The target is 6-hydroxymethyl-7,8-dihydropterin pyrophosphokinase from Sulfolobales, and the binder is a nanobody; residues in both are numbered sequentially along the chain shown.

Target sequence: MNMKIKNDYVEKLNIIRDKRVAVVGAGPNLVSVNEISEDLIISADGATNFLYEHGIIPDIIVTDLDGISVFPEESIYVVHAHGDNIRKLYKVNNMKIVIGSAQVFPFGNIHLFGGFTDGDRAVILAKLFKAKEIVLYGMDFDSGYVGKYSKPYYEQNLPANWVKRNKLKIAKQIIEQVLSKDL

Starting nanobody: QVQLVESGGGLVQAGGSLRLACIASGRIYNNYAMAWFRQAPGKEREFVAAILLANGKTYYGESVKGRFTISRDNAKNTVYLQMNRLKPEDTAVYFCAAARVRKFTYDPPENYDFWGQGTQVTVSS

Predicted starting complex, target first:
């Protein structure tokens, strides 16, 4: 991300308004999804790889750069930069339309409403930009597993360690609160 | 608005080859598939081949696998069907179609948004 550029790209997220929006996460049940019929698709990180394998280019991609390995030119990228992913920022060079997550999510209650995982950030984004309807795919937070598509080198769903299980629990709580409220 | 126009049909001897072209007027986005279907007299429309524009992945009907090749030329907004080792059973009207990819395989005919008028292929014995 380039801190000196105040970009106009945030307004492009208004394509969400009044749409039926699919939010696609890389959770274990993603591999069982066989159709997405919503008007607009937001993919979270590694779920992008799954969609691309099936010929689907997401409209918006929310990513911390960890799991994503394909970079469709037409997509709008919402990139979350943090200390753990600084070495992966070179991936942004493959992206045409890039928005920093700090440009979109509020700072005041960022721990609760700024998202905790790419999946919950994608749901928050859809709500902030007034999606008509939000349908979740690959967002199975209670399984005890991380999905095959959460990392490009995984060959199967894997048991979640304690840290990851806690992250998924928090993400579930955020999503439930966001979906239950009118923003 | 997308319009699809097929060309390249005609009469050919068994064992011969034809190359069909489908030219799209208007923009077809990369989240679309383009496909060929065929319909012989008195029969239902049969899937022949498809190409996913996002990643170039191709699918073939079982009866044409190994003999037909689908390809695209993005510069000309054109999809081709190379048909080799043609058989009398390949005689049909061949239709070009396009659909936004919704299913994670090729779509059934009812899911295609745009259709060409068709081109006749006749294979004589």
């Amino acid at each position: 991300m380039n801190m000196k550029i105040k970009n106009d790209y945030v307004e492009k997220l208004n394509i969400i308004r009044d749409k039926r929006v699919a939010v696609v996460g890389a959770g274990p049940n993603l591999v069982s999804v066989n159709e997405i019929s919503e008007d607009l698709i937001i993919s979270a990180d590694g779920a992008t790889n799954f969609l691309y394998e099936h010929g689907i280019i997401p409209d918006i991609i929310v990513t911390d750069l960890d799991g994503i390995s394909v970079f469709p030119e037409e997509s709008i990228y919402v990139v979350h930069a943090h200390g753990d992913n600084i070495r992966k920022l070179y991936k942004v060079n493959n992206m045409k339309i890039v928005i920093g997550s700090a440009q979109v999510f509020p700072f005041g209650n960022i721990h609760l409403f700024g998202g905790f995982t790419d999946g919950d950030r994608a749901v928050i984004l859809a709500k902030l930009f007034k999606a008509k309807e939000i349908v979740l795919y690959g967002m199975d937070f209670d399984s005890g597993y991380v999905g095959k598509y959460s990392k490009p080198y995984y060959e199967q769903n894997l048991p979640a360690n304690w840290v990851k299980r806690n992250k998924l629990k928090i993400a579930k709580q955020i999503i439930e609160q966001v979906l239950s409220k009118d923003l | 608005q997308v319009q699809l126009v097929e060309s390249g049909g005609g009469l050919v001897q068994a064992g011969g080859s034809l190359r069909l072209a489908c030219i799209a007027s208007g923009r077809i986005y990369n989240n679309y598939a383009m496909a060929w279907f065929r319909q012989a007299p008195g029969k239902e429309r049969e899937f022949v081949a498809a190409i996913l524009l996002a990643n170039g992945k191709t699918y073939y009907g079982e009866s044409v696998k190994g003999r037909f090749t689908i390809s695209r030329d993005n510069a000309k907004n054109t999809v081709y069907l190379q048909m080799n080792r043609l058989k009398p059973e390949d005689t049909a009207v061949y239709f070009c179609a396009a659909a936004r990819v919704r299913k994670f395989t090729y779509d059934p005919p009812e899911n295609y948004d745009f259709w060409g008028q068709g081109t006749q292929v006749t294979v004589s014995s």

Every structure described here is a computed model, and every verdict on binding comes from a predicted interface score, not from a measurement.

## Trial 1: L52F + A54R

L52F + A54R appears strongly detrimental to binding, by prediction, so the starting design remains the template. Both residues sit in CDR2. In the template, L52 only grazes the target's H54 and G55, while A54 lies against G55 and I57, in the loop that follows the target's 50–54 helix. The mutant gives no pose that can be trusted, so its new contacts are unknown. A likely reason is size: both replacements are bulkier, and arginine also brings a charge to a spot where a small nonpolar side chain had been resting. The pair does not show which replacement does the harm.

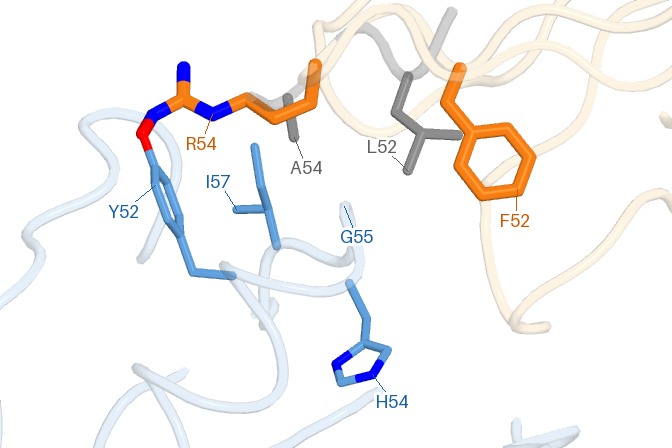
The L52F and A54R replacements beside target residues Y52, H54, G55 and I57, with the old side chains in gray, the new ones in orange and the target in blue. The close-ups each come from a single predicted structure, whose polar contacts are dashed; some don't hold up in repeat predictions, and the text doesn't count them.

## Trial 2: L52H + F104Y

Carrying L52H + F104Y, the binder is predicted to bind much worse than the template, which stays unchanged. F104, in CDR3, is the most deeply engaged residue of the starting design. Its ring contacts V33, N34, F50, H54 and I56 of the target, and its backbone pairs with the backbone of N34. L52 again makes only light contact with H54 and G55. No reliable pose emerges for the mutant. Both replacements add polarity where the template offers hydrocarbon, which may be the problem, though the two effects cannot be separated.

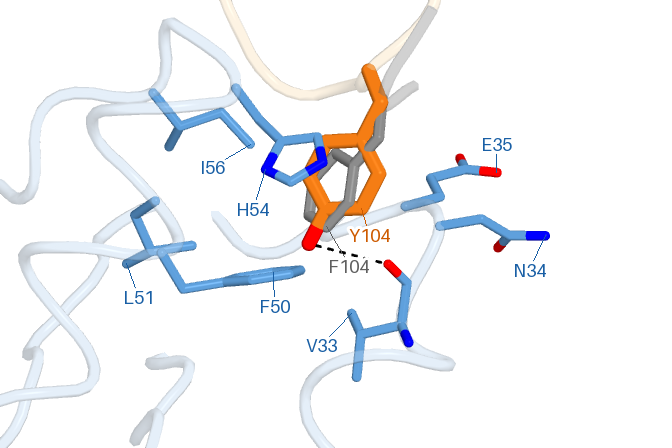
The F104Y replacement beside target residues V33, N34, E35, F50, L51, H54 and I56.

## Trial 3: F104M

Taken on its own, F104M appears to favor binding in the prediction, and the mutant becomes the new template. M104 keeps all the contacts of the phenylalanine, including the backbone pairing with N34, and adds one with I36 of the target. Elsewhere, the binder's N30 now also packs against E74, and L52 sits more firmly on G55. Methionine is nonpolar like phenylalanine but flexible and without a ring, so it may adapt better to this mixed hydrophobic surface. Because this is a single replacement, the predicted gain belongs to it alone.

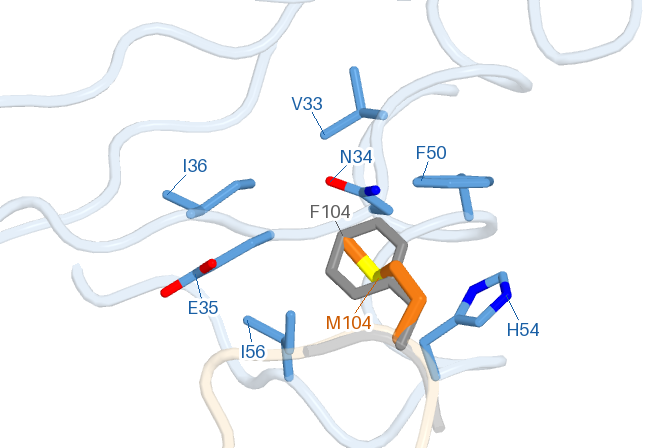
The F104M replacement beside target residues V33, N34, E35, I36, F50, H54 and I56.

## Trial 4: V101A + K103S

V101A + K103S vs. the template: a predicted tie, and the template is kept. In CDR3, V101 packs on G55 and I56 of the target, and K103 forms a salt bridge with E35. In the mutant, A101 only skims G55 and I56, while S103 gives up the salt bridge and hydrogen-bonds to the backbone of N34. The neighboring arginines gain bonds too: R100 to the backbone of I57, and R102 to the backbones of I36 and S37. These new polar contacts may offset what is lost, which would make neither original side chain indispensable in this setting.

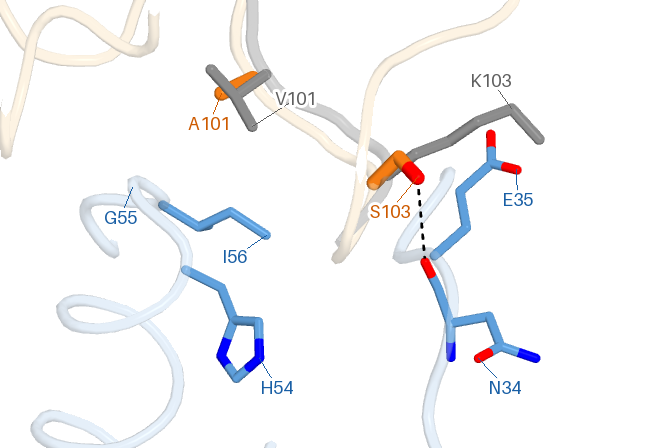
The V101A and K103S replacements beside target residues N34, E35, H54, G55 and I56.

## Trial 5: L52E

L52E appears strongly detrimental to binding, as predicted, and the template does not change. Here CDR2 position 52 is tested alone. The leucine packs on G55 of the target; with glutamate in its place, the model no longer settles on a dependable pose. The plain inference is that a negative charge suits this spot poorly, where leucine had offered only nonpolar contact.

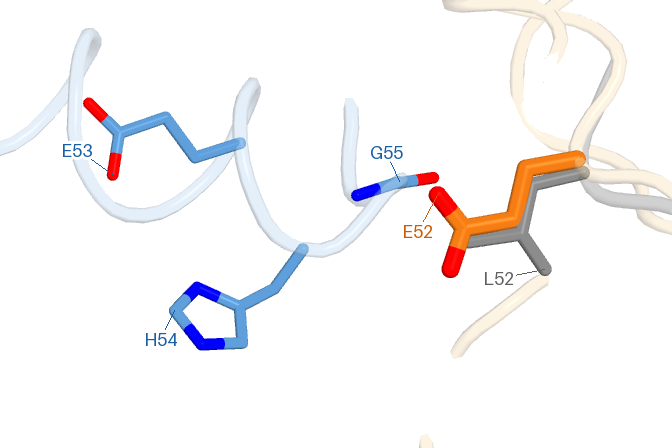
The L52E replacement beside target residues E53, H54 and G55.

## Trial 6: L52V + V101I

Carrying L52V + V101I, the binder is predicted to bind worse than the template, which carries on as before. These are conservative replacements, nonpolar for nonpolar. V52 still packs on G55 of the target, but I101 keeps I56 and loses G55. Around them, the binder's A54 no longer packs on G55, and N55 loses its bond to the backbone of E53. New bonds from K57 to the backbone of E53 and from Y106 to the backbone of H54 do not make up the difference. Small changes in side-chain shape may be enough to disturb CDR2, but the pair leaves open which one matters.

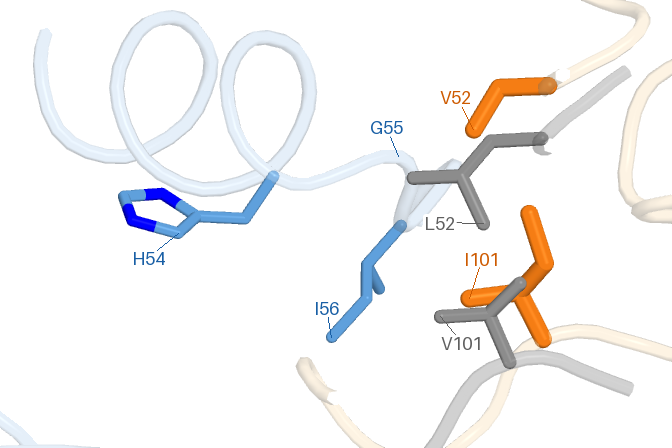
The L52V and V101I replacements beside target residues H54, G55 and I56.

## Trial 7: L52Q + N55S

Taken as a pair, L52Q + N55S appears to disfavor binding in the prediction, and the template stands. N55, in CDR2, uses its side chain to hydrogen-bond to the backbones of Y52 and E53 at the end of the target's helix, and it also packs on Y52. S55 has only a faint contact with G55, and Q52 only brushes H54 and G55. A54 also loses its backbone bond to Y52 and its packing on G55. New contacts to E74 and E38 do not compensate. The shorter serine probably cannot replace asparagine's bonds, though Q52 may share the blame.

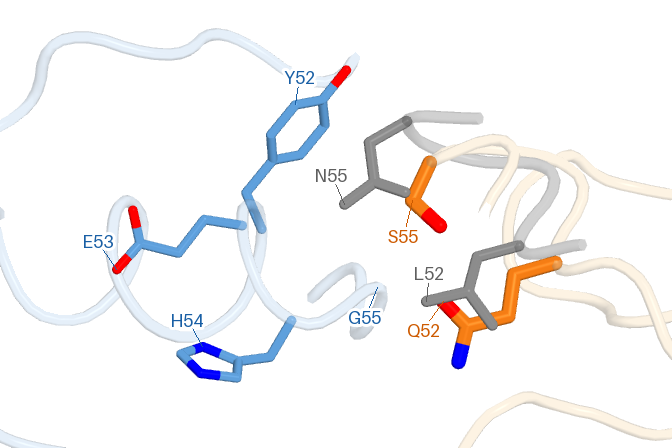
The L52Q and N55S replacements beside target residues Y52, E53, H54 and G55.

## Trial 8: N55V + M104Q

N55V + M104Q vs. the template: a predicted advantage to the template, which is retained. The mutant has no pose firm enough to show its contacts. What is at stake is clear from the template: N55 bonds to the backbones of Y52 and E53, and M104 covers V33, N34, I36, F50, H54 and I56 of the target. Valine cannot form the side-chain hydrogen bonds, and glutamine brings a polar group to a largely nonpolar site. Either change could plausibly cost binding, and the trial does not divide the loss between them.

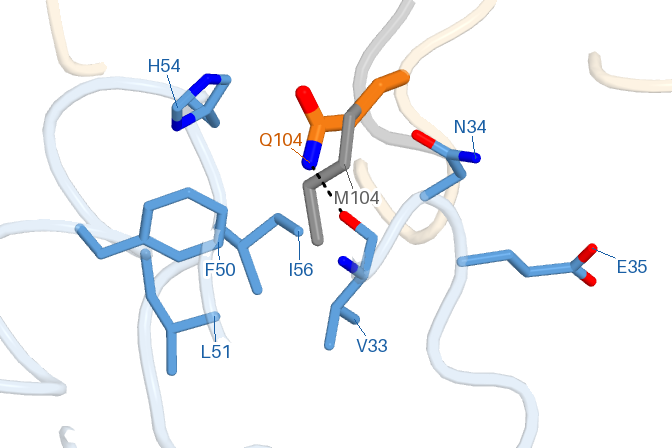
The M104Q replacement beside target residues V33, N34, E35, F50, L51, H54 and I56.

## Trial 9: A54K + N55G

A54K + N55G appears strongly detrimental to binding, again by prediction, and the template is unchanged. A54 packs on G55 and I57 of the target, and its backbone hydrogen-bonds to Y52; N55 beside it makes the side-chain bonds to Y52 and E53. The mutant yields no credible pose. Lysine puts a long charged chain where a small nonpolar one had fitted, and glycine has no side chain with which to bond. Both faults are plausible, and they arrive together.

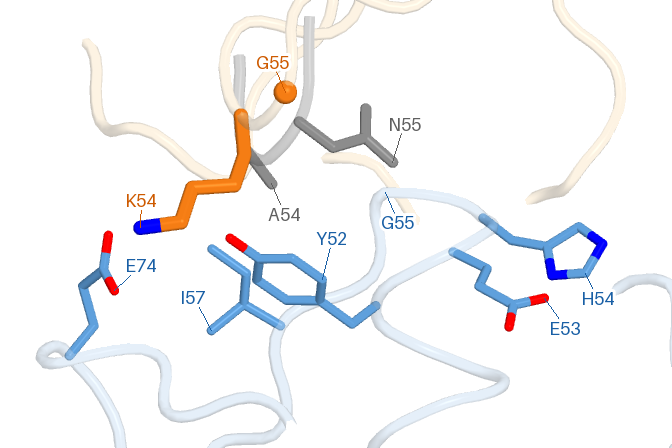
The A54K and N55G replacements beside target residues Y52, E53, H54, G55, I57 and E74.

## Trial 10: R100T + R102V

Carrying R100T + R102V, the binder is predicted to bind much worse than the template, which is kept. In CDR3, R100 forms a salt bridge with D59 of the target and hydrogen-bonds to the backbone of D39. R102 pairs with I36, backbone to backbone. The mutant's pose is too uncertain to interpret. Two positive charges disappear at once, and threonine cannot form the salt bridge with D59, which may account for much of the loss.

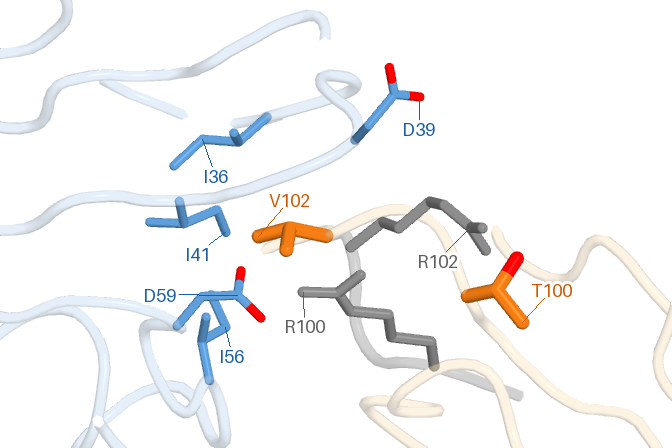
The R100T and R102V replacements beside target residues I36, D39, I41, I56 and D59.

## Trial 11: N31L + R102Y

Taken together, N31L + R102Y appears to disfavor binding strongly in the prediction, so the template holds. N31, in CDR1, packs on I57 of the target, while R102 keeps its backbone pairing with I36. No trustworthy pose is found for the mutant. As with valine, tyrosine removes the positive charge at 102, a possible cause, but leucine at 31 is an equally open suspect.

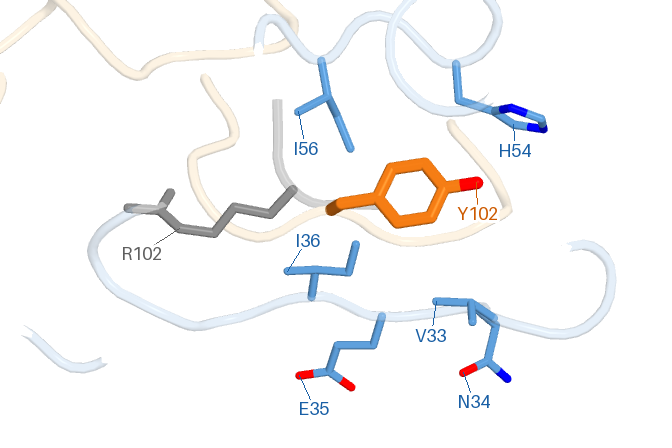
The R102Y replacement beside target residues V33, N34, E35, I36, H54 and I56.

## Trial 12: L52A + K103H

L52A + K103H vs. the template: a large predicted advantage to the mutant, which becomes the new template. A52 touches G55 of the target only lightly, less than leucine did. H103 still packs on E35 and trades the lysine's salt bridge for a hydrogen bond. R102 gains a bond to the backbone of E38, and Y106 one to the backbone of H54. Against that, N30 loses its packing on E74, R100 its bond to the backbone of D39, and M104 its contact with I36. With gains and losses so mixed, the contacts do not explain the size of the improvement, nor which replacement brings it.

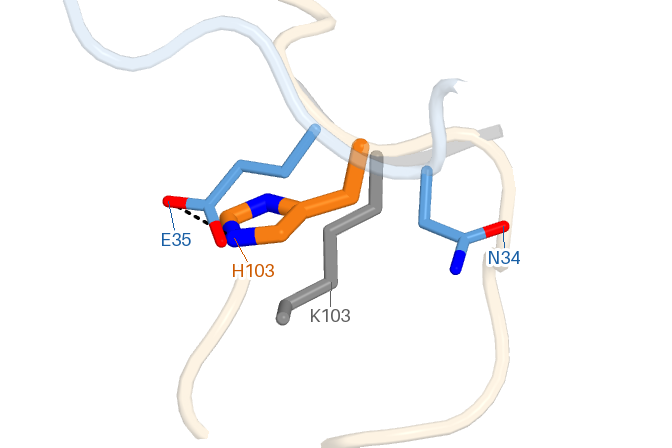
The K103H replacement beside target residues N34 and E35.

## Trial 13: N31S + H103K

N31S + H103K appears inconsequential for binding, according to the prediction, and the template stays. S31 still packs on I57 of the target, and its backbone adds a hydrogen bond to E74. K103 packs on E35 but does not recover a salt bridge there. R27 gains a salt bridge with E74, while N30 swaps its side-chain bond to E74 for one from its backbone, and Y106 loses its bond to H54. These changes may simply balance. Returning lysine to 103 costs little here, so histidine's own share in the previous gain remains unproven.

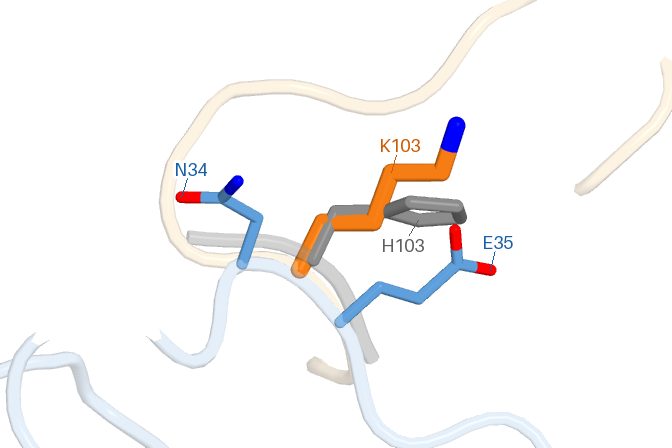
The H103K replacement beside target residues N34 and E35.

## Trial 14: K57W + R100H

Carrying K57W + R100H, the binder is predicted to bind much worse than the template, which is not replaced. K57, at the edge of CDR2, barely reaches E53 of the target; W57 packs on both Y52 and E53. R100, however, gives up its salt bridge with D59, and H100 finds no stable partner. N30 loses its bond to E74, N31 its packing on I57, and A54 its backbone bond to Y52. The tryptophan's added contact evidently does not make up for this. Losing arginine's charge opposite D59 is a reasonable suspect, but the bulky tryptophan may also contribute.

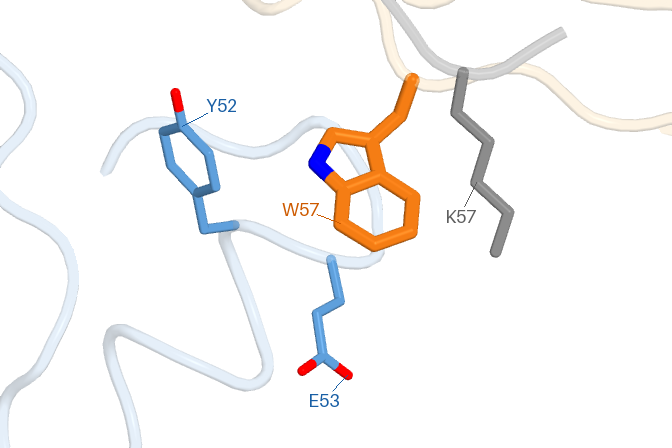
The K57W replacement beside target residues Y52 and E53.

## Trial 15: K57S + R102S

Taken as a pair, K57S + R102S appears to disfavor binding in the prediction, and the template remains. S57 touches E53 of the target as lightly as the lysine did. At 102 the change is clearer: the backbone pairing with I36 survives, but the arginine's side-chain bonds to the backbones of S37 and E38 are gone. Serine is shorter and uncharged, so the loss probably lies mostly at 102, though the pairing prevents certainty.

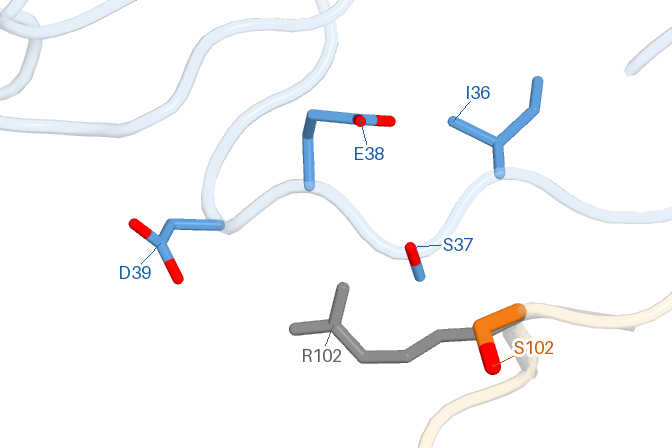
The R102S replacement beside target residues I36, S37, E38 and D39.

## Trial 16: N31D + A52L

N31D + A52L vs. the template: a predicted advantage to the mutant, which takes over as the template. D31 packs on I57 of the target just as asparagine did, so the contacts show no direct benefit from its charge. L52 packs on H54 and G55, where alanine barely touched G55. R102 also extends its reach, packing on I36 and I41 and bonding to the backbone of D39. The larger nonpolar side chain at 52 offers a plausible reason, but the contribution of D31 cannot be separated.

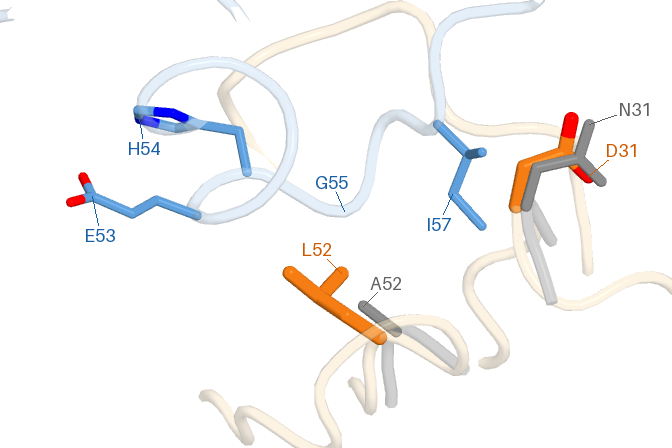
The N31D and A52L replacements beside target residues E53, H54, G55 and I57.

## The best design

This last mutant is the overall best, predicted to bind far better than the starting design. It differs from the start by N31D, K103H and F104M; position 52 is leucine once more.

Final nanobody: QVQLVESGGGLVQAGGSLRLACIASGRIYNDYAMAWFRQAPGKEREFVAAILLANGKTYYGESVKGRFTISRDNAKNTVYLQMNRLKPEDTAVYFCAAARVRHMTYDPPENYDFWGQGTQVTVSS

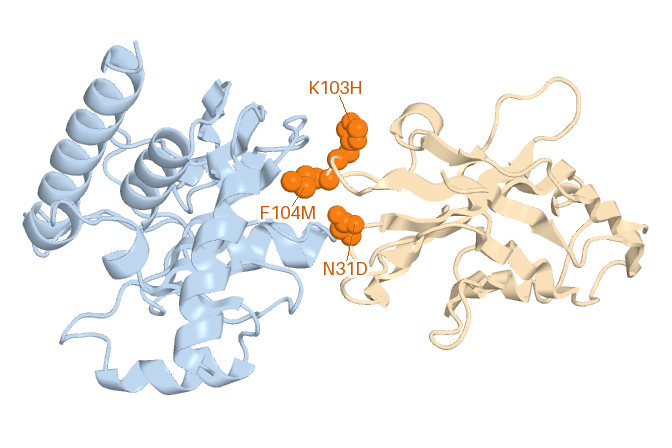
The whole final complex, with the target in pale blue, the binder in pale orange and the side chains that differ from the start shown as orange spheres.

## What this target wants from a binder

The predictions favor a CDR3 that lays a flexible, nonpolar side chain at 104 over V33, N34, I36, F50, H54 and I56 of the target. Methionine beats phenylalanine there in a direct comparison, while tyrosine and glutamine appear only in losing pairs. Arginine is the safest choice at 102, where valine, tyrosine and serine all accompany losses, and its side chain can bond along the target's 37–39 backbone. Arginine at 100 also looks worth keeping, though it was only ever changed alongside another residue.

In CDR2, the predictions favor a small alanine at 54, against G55 and I57, and an asparagine at 55, bonding to the backbones of Y52 and E53. Every replacement at these two positions falls in a losing pair. Position 52 suits leucine; glutamate is clearly disfavored, while alanine can be tolerated in the right company.

Other positions are more forgiving. Lysine and histidine at 103 both work beside E35, and serine is tolerated in one pair. Position 31 accepts asparagine, serine or aspartate. The main things to avoid are charge at 52 or 54, added polarity at 104, and the loss of arginine at 102.